User: The target is a cupin domain-containing protein from Chloroflexota.

Target sequence: MTPILYPNWKEKVVFSAAGPQPQTLVETDKFKAVLVGLEAGQKIPQHPAPIAVYHFLEGTGWMIVNGERFAVAPGVTVVAPHGAKRGVEAETRIAFLGVHGSSGQ

Starting nanobody, numbered sequentially along the chain: QVQLQESGGGLVQPGGSLRLSCAASGSTSSIVLMGWYRQAPGKQRELVAAIDAGGLIAYADSVKGRFTISRDNAKNTVYLQMNSLKPEDTAVYYCTARVLSESKRYWGQGTQVTVSS

Modelled complex:
Amino acid sequence: MTPILYPNWKEKVVFSAAGPQPQTLVETDKFKAVLVGLEAGQKIPQHPAPIAVYHFLEGTGWMIVNGERFAVAPGVTVVAPHGAKRGVEAETRIAFLGVHGSSGQ
Amino acid sequence: QVQLQESGGGLVQPGGSLRLSCAASGSTSSIVLMGWYRQAPGKQRELVAAIDAGGLIAYADSVKGRFTISRDNAKNTVYLQMNSLKPEDTAVYYCTARVLSESKRYWGQGTQVTVSS
Repeated sequence: MTPILYPNWKEKVVFSAAGPQPQTLVETDKFKAVLVGLEAGQKIPQHPAPIAVYHFLEGTGWMIVNGERFAVAPGVTVVAPHGAKRGVEAETRIAFLGVHGSSGQ
Repeated sequence: QVQLQESGGGLVQPGGSLRLSCAASGSTSSIVLMGWYRQAPGKQRELVAAIDAGGLIAYADSVKGRFTISRDNAKNTVYLQMNSLKPEDTAVYYCTARVLSESKRYWGQGTQVTVSS
């Protein structure tokens, strides 16, 4: 695998009126990294997933983890344990980087 | 703690304009979002407009193109310019603020806006 450069996350992230459109930065058998954009008022419904790190780049809203609501804003990092249900609610438009473990992690 | 003081409400004819202000005081450096909700009699409180610390803005669909939210960071004050007012805009308007480290909103006492002939 050769190195991959994304010099500006703003050029990679996609915002869509139809809903969140995750953009894969890399996917391996060990982890997946995505950039996700949400327009204001959009949501990612709570869903279970592998252990993940979410780093918020832009915007204000909430991340919900097993029903607990965490306020998010640029610079916030949330770690969701393996199997935890997690979702996102955008008060303003939001962009975040998500890094997920593989299935079975 | 954050305290919010609204002003600028009142009675206005349909098609008229009002400008609401909300000044925040107290521990204001950690505010990440300020905005306005409204509640008409017999209805649930609904979002009108919000502006975050980075300047990103959200509007309810019902007010887009008529209302403009802005802020003055030096004064910790947000403004809501309400143009082309309609009778259905009649409500108590509440200023709100969110602090990143807390899971709750701070609310002002509300200011009445009445749009009537």

All structures and binding outcomes here are computed predictions, not measurements.

What happens with the binder mutations V32→Y and L33→K?

Expert: The variant ranks far below the starting design. In CDR1, V32 rests against target T60 and A73, and L33 against target T60 and E91. The variant has no reliable pose, so its contacts are unknown, but a bulky ring and a charged chain may fit poorly where two aliphatic groups sat.

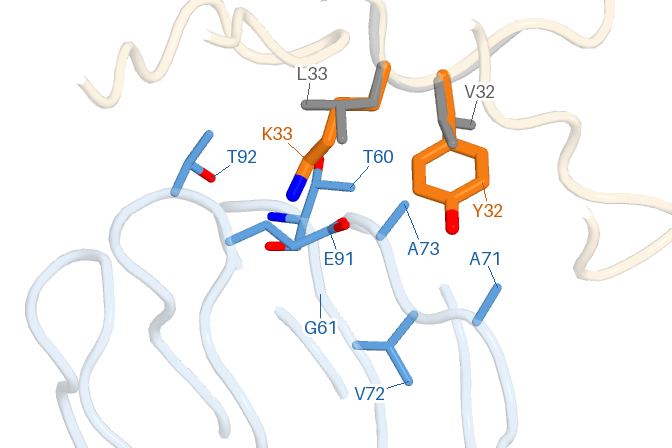
V32→Y and L33→K are overlaid on the earlier pose, with old side chains gray, new ones orange, and target residues, including T60, A73 and E91, blue. The close-ups each come from a single predicted structure, whose polar contacts are dashed; the description keeps to bonds found in a majority of the models.

User: What about L56→M with R98→S?

Expert: This is a poorer predicted binder, with no dependable placement. L56 in CDR2 lies against target E58, T92 and R93. R98 in CDR3 touches target W62, hydrogen-bonds to the G61 backbone and forms a salt bridge with E91. Serine is probably too short to fill that space, though methionine may also contribute.

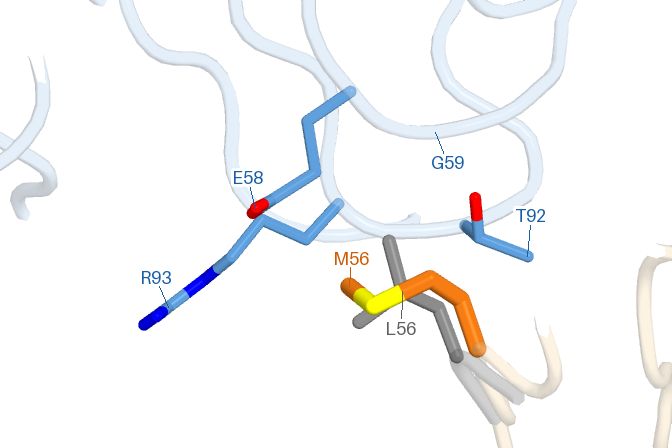
L56→M is shown beside target E58, T92 and R93.

User: And D52→E with S103→R?

Expert: The calculation strongly disfavors the pair. D52 in CDR2 hydrogen-bonds to target T60 and T92, while S103 in CDR3 only grazes target W62. No clear pose emerges. Glutamate keeps the charge but may overshoot those threonines, and arginine adds considerable bulk.

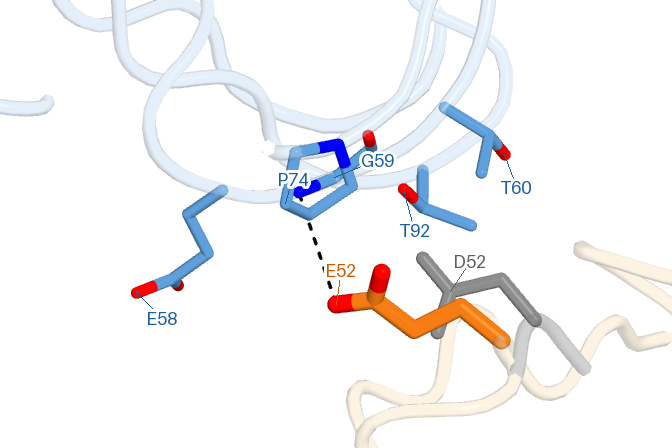
D52→E appears with target T60 and T92.

User: How does R98→S fare alongside A58→P?

Expert: It ranks much lower. The binder's A58 only brushes target A40, E91 and T92, and the variant cannot be placed reliably. The drop exceeds that of the other R98→S variant, so proline may add a cost by distorting the backbone near CDR2.

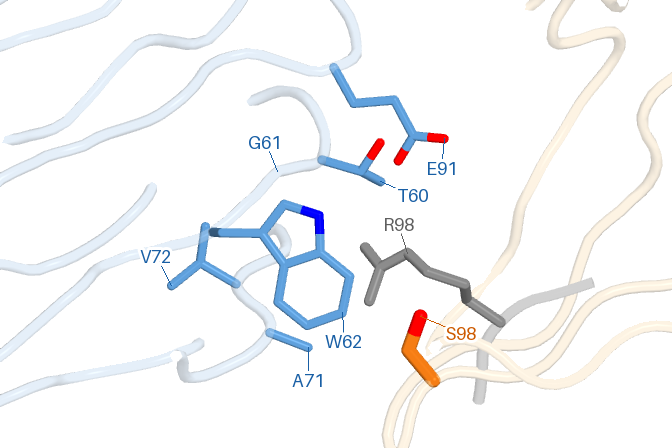
R98→S is drawn near target G61, W62 and E91.

User: What do R98→Q and R105→Y do?

Expert: They make a far poorer predicted binder. Both CDR3 arginines form salt bridges with target E91, which neither neutral replacement can do. That loss is a plausible cause, but the new pose is too uncertain to check.

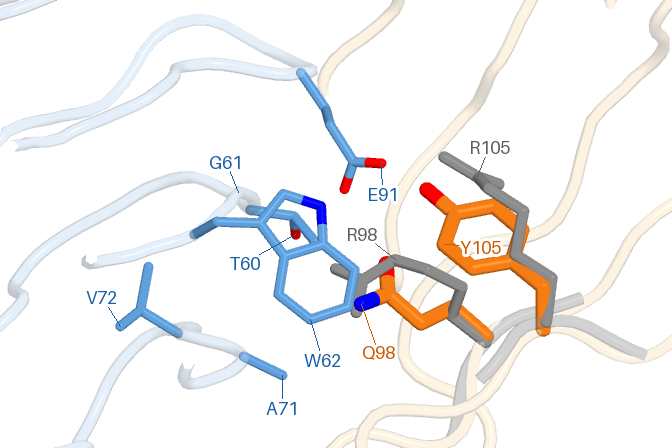
R98→Q and R105→Y are superimposed on the earlier pose near target W62 and E91.

User: What about M34→R with A53→S?

Expert: This variant ranks higher and replaces the start as the working design. Neither position 34 in CDR1 nor 53 in CDR2 touches the target consistently, before or after, so the contacts don't explain the gain.

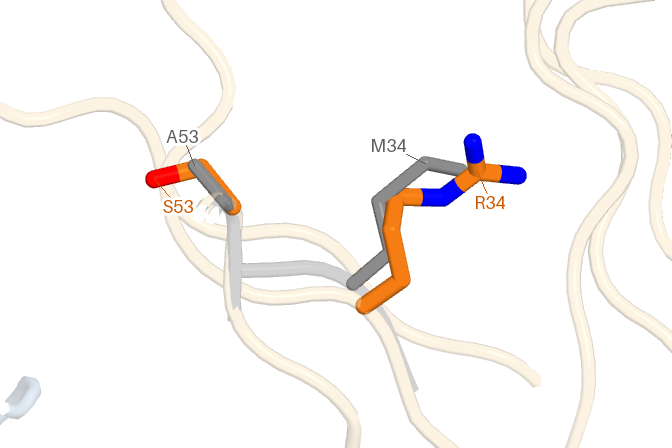
M34→R and A53→S are shown with no target residue near enough to draw.

User: On that background, how do R98→M and L100→V fare?

Expert: The calculation strongly favors them, and both join the working design. M98 gives up the salt bridge but nestles against target T60, G61, W62 and E91. V100 in CDR3 keeps leucine's contacts with target A71 and V72, losing V76.

Elsewhere, binder Y37 gains a hydrogen bond to target E91, binder V32 regains target A73, and binder S103 shifts from target W62 to F70. Nonpolar packing may suit position 98 while other residues satisfy the glutamate, though neither mutation can be credited alone.

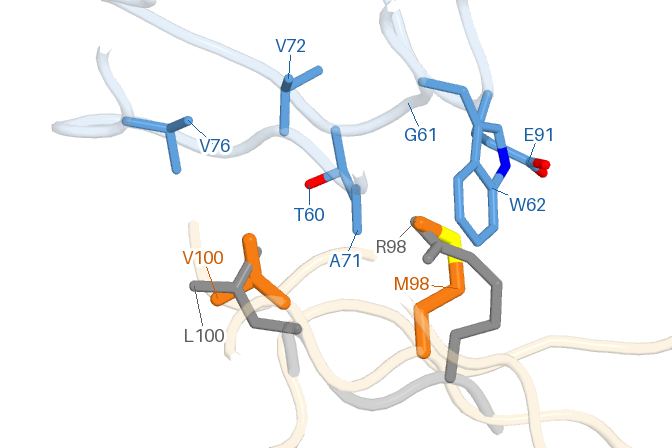
R98→M and L100→V appear with target T60, W62, A71, V72 and E91.

User: What if those positions change again, with M98→N and V100→Y?

Expert: The result ranks far below the working design, and its placement is unresolved. Short, polar asparagine probably cannot reproduce methionine's packing around target W62, and tyrosine may be too large beside target A71 and V72.

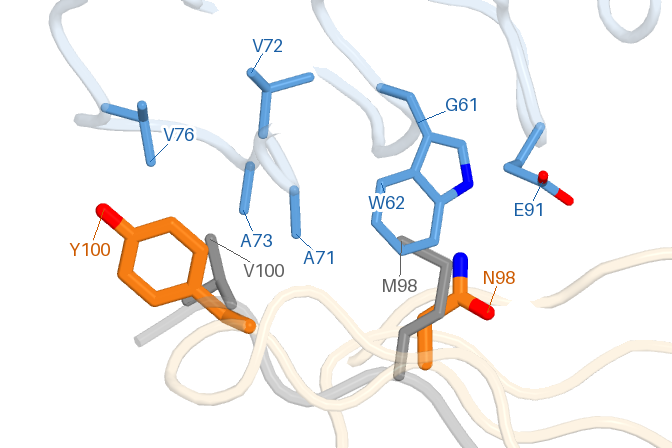
M98→N and V100→Y are shown near target W62, A71 and V72.

User: And L56→P with R105→S?

Expert: Predicted binding is much poorer. L56 covers target E58, T92 and R93, and R105 supplies the remaining salt bridge to target E91. There is no trustworthy new pose, but serine cannot pair charges, and proline may bend CDR2.

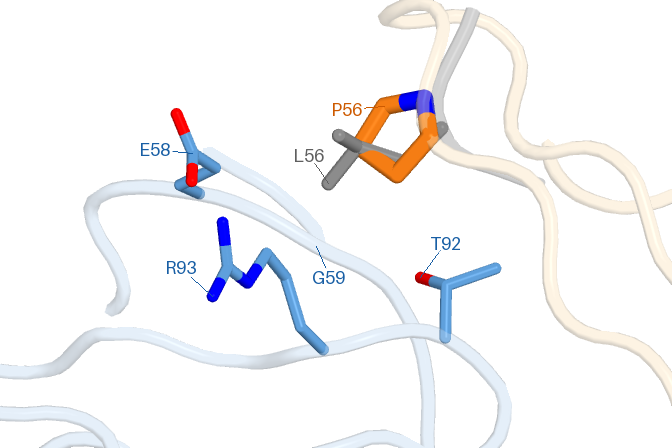
L56→P is overlaid on the earlier pose beside target E58, T92 and R93.

User: How about V32→T and M98→F?

Expert: These are heavily disfavored, and the model settles on no pose. Threonine puts a hydroxyl where valine meets the methyl of target A73. Phenylalanine stays nonpolar, but its rigid ring may not fit methionine's space by target G61 and W62.

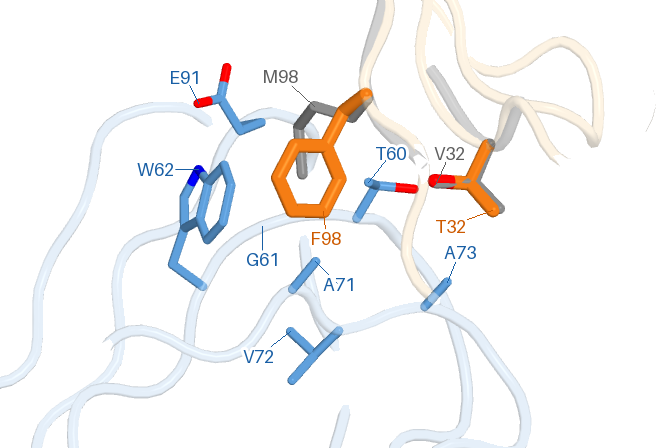
V32→T and M98→F are laid onto the earlier pose near target G61, W62 and A73.

User: What comes of D52→T with S103→R?

Expert: The variant ranks much lower, without a reliable pose. In the working design, S103 touches target F70 and hydrogen-bonds to the A71 backbone, a close approach that arginine may obstruct. Threonine at 52 also removes the carboxylate facing target T60 and T92.

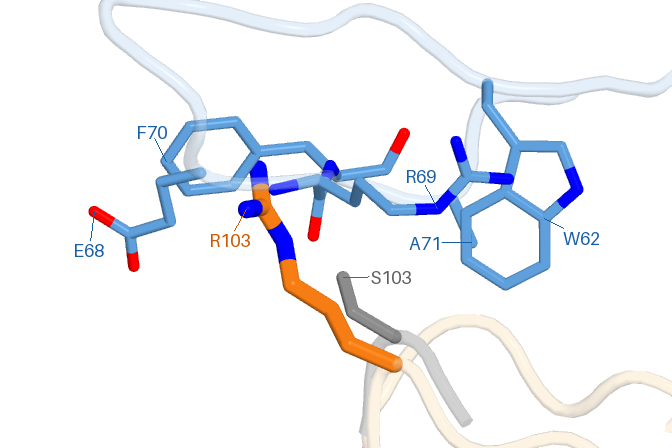
S103→R is superimposed on the earlier pose near target F70 and A71.

User: What about I57→V with M98→I?

Expert: This is a better predicted binder and becomes the working design. Position 57 in CDR2 has no consistent target contact either way. I98 keeps target W62 and E91 but leaves T60 and G61. Meanwhile, binder V32 picks up target T60, and binder V100 loses target V72. The less flexible isoleucine may fit more neatly against the tryptophan, although an indirect effect of I57→V is also possible.

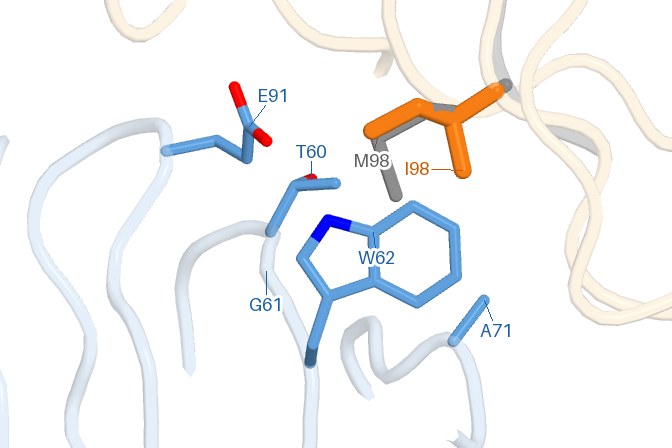
M98→I is drawn with target T60, G61, W62 and E91.

User: And L33→Q with I98→Y?

Expert: The calculation strongly disfavors them and gives no clear pose. Glutamine makes the side chain against target T60 and E91 polar. Tyrosine may crowd target W62, as suspected for phenylalanine, but each aromatic comes with a second mutation.

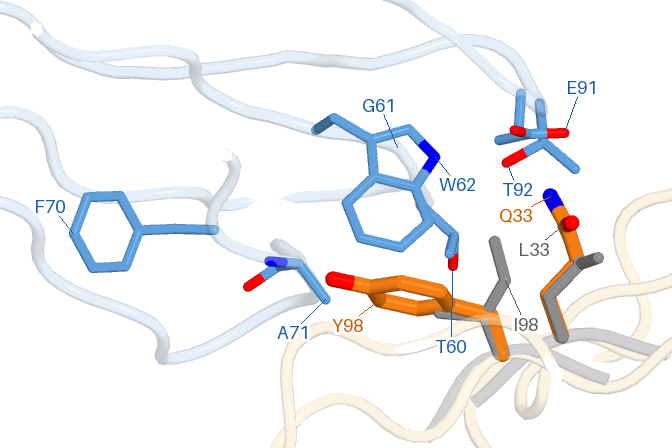
L33→Q and I98→Y are overlaid on the earlier pose near target T60, W62 and E91.

User: How do A58→G and S103→T fare?

Expert: They rank far lower. G58 grazes target A40 but no longer E91. T103 keeps the hydrogen bond to the target's A71 backbone and adds one to that of R69, yet loses F70. Binder V32 and D52 both stop packing against target T60, and D52 loses its hydrogen bond to target T92. The added bond apparently cannot offset a looser fit around those threonines.

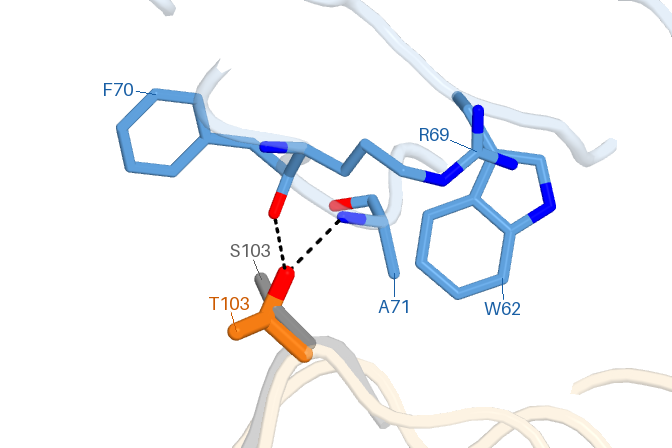
S103→T appears beside target R69, F70 and A71.

User: What happens with D52→T and L56→A?

Expert: They give a much poorer predicted binder. T52 still touches target T92 but loses both of aspartate's hydrogen bonds, and A56 keeps none of leucine's contacts. Binder A58 moves against target T92, while binder V32 loses target T60 and binder L33 loses target E91. CDR2's hold may therefore help seat CDR1 too.

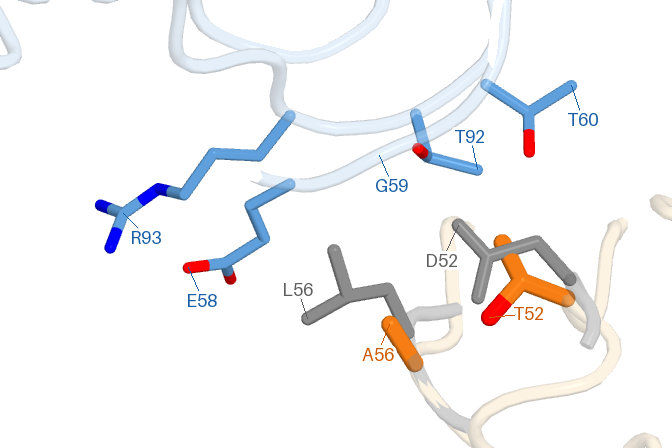
D52→T and L56→A are shown with target E58, T60, T92 and R93.

User: What about L33→N with I98→L?

Expert: This variant is strongly disfavored, and it docks differently. N33 hydrogen-bonds to the backbone of target A18, and L98 lies against target P20 and P22, replacing their contacts with T60, W62 and E91. The move suggests a spoiled fit at the original site, from either mutation or both.

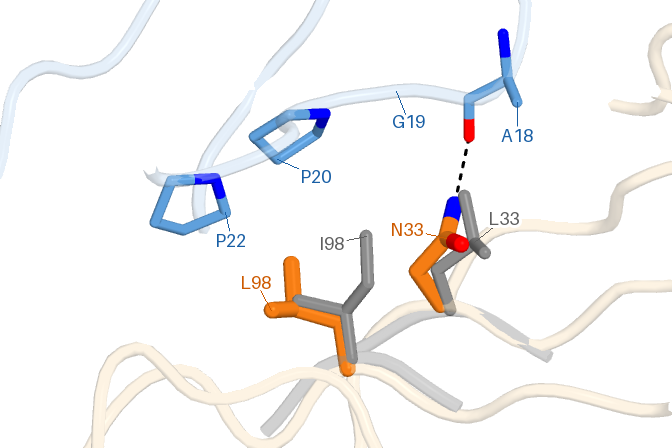
L33→N and I98→L appear near target A18, P20 and P22, with the old binder laid onto the new pose.

User: And V32→A with R105→G?

Expert: The ranking falls sharply, and the pose becomes uncertain. Alanine offers less surface to target T60 and A73. Glycine deletes a side chain that now both leans on target W62 and pairs with E91. Either loss could matter.

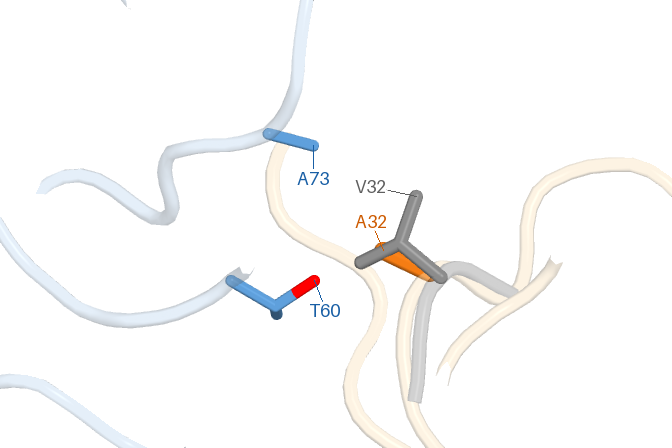
V32→A is superimposed on the earlier pose beside target T60 and A73.

User: How about V32→L and L33→R?

Expert: The pair ranks far lower, with no dependable placement. Leucine may be too long beside target T60 and A73. Arginine at 33 might seem a natural partner for target E91, but as in the lysine variant, there is no sign that the opposite charge helps.

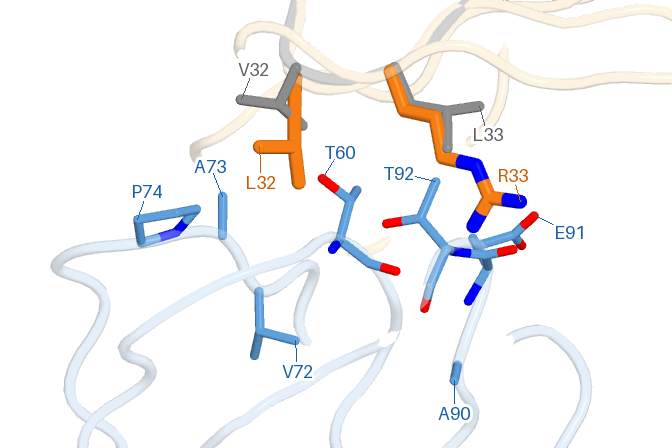
V32→L and L33→R are overlaid on the earlier pose near target T60, A73 and E91.

User: What do L56→D and S103→V do?

Expert: They are heavily disfavored by the calculation, which leaves the pose unresolved. Aspartate gives up leucine's nonpolar surface and may be repelled by target E58, despite R93 nearby. Valine lacks the hydroxyl that probably links serine to the target's A71 backbone.

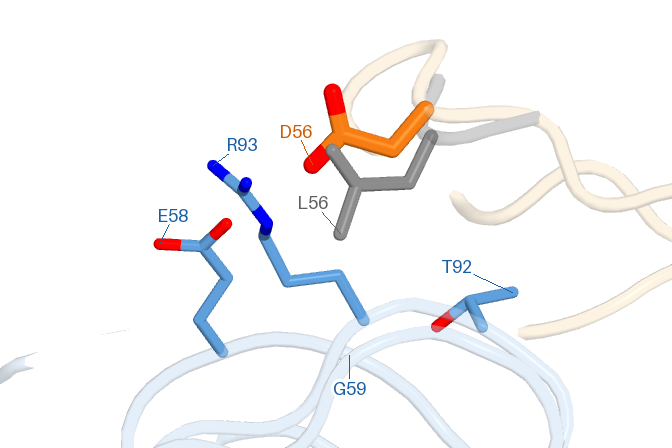
L56→D is drawn with target E58, T92 and R93.

User: Which design is best overall, and what does this target want from a binder?

Expert: The best is the working design carrying M34→R, A53→S, I57→V, R98→I and L100→V. It ranks far above the start, and its interface is predicted with confidence.

Final sequence: QVQLQESGGGLVQPGGSLRLSCAASGSTSSIVLRGWYRQAPGKQRELVAAIDSGGLVAYADSVKGRFTISRDNAKNTVYLQMNSLKPEDTAVYYCTAIVVSESKRYWGQGTQVTVSS

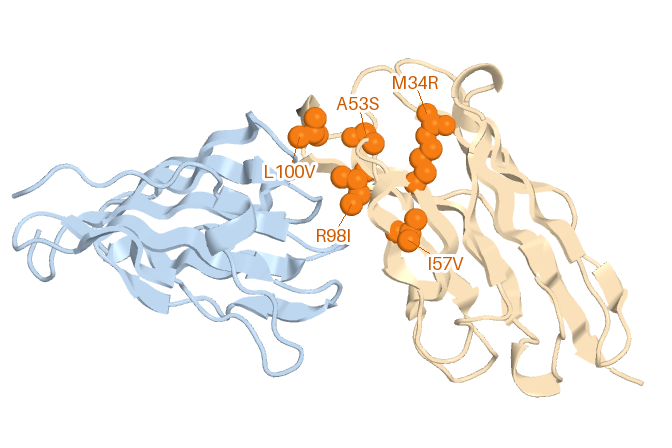
The whole final complex shows the target in pale blue and the binder in pale orange, with side chains that differ from the start as orange spheres.

The predictions favor aliphatic packing combined with a few well-placed polar groups. Binder V32 and L33 cover target T60, A73 and E91, and binder L56 lies across target E58, T92 and R93. Position 98 does best with isoleucine or methionine against target W62 and E91, alongside a compact valine at 100 against target A71.

The favored polar residues are aspartate at 52 for hydrogen bonds to target T60 and T92, a small serine at 103 for the target's A71 backbone, and arginine at 105 for target E91. Binder R34, S53 and V57 are retained without an evident contact role.

The calculation disfavors variants with aromatics at 32, 98 or 100, polar or charged residues at 33, small polar residues at 98, proline at 56 or 58, or replacements for D52, L56, S103 or R105. Even conservative changes at 32 appear only in much poorer predicted binders. Because every variant changes two positions, these single-residue preferences remain inferences.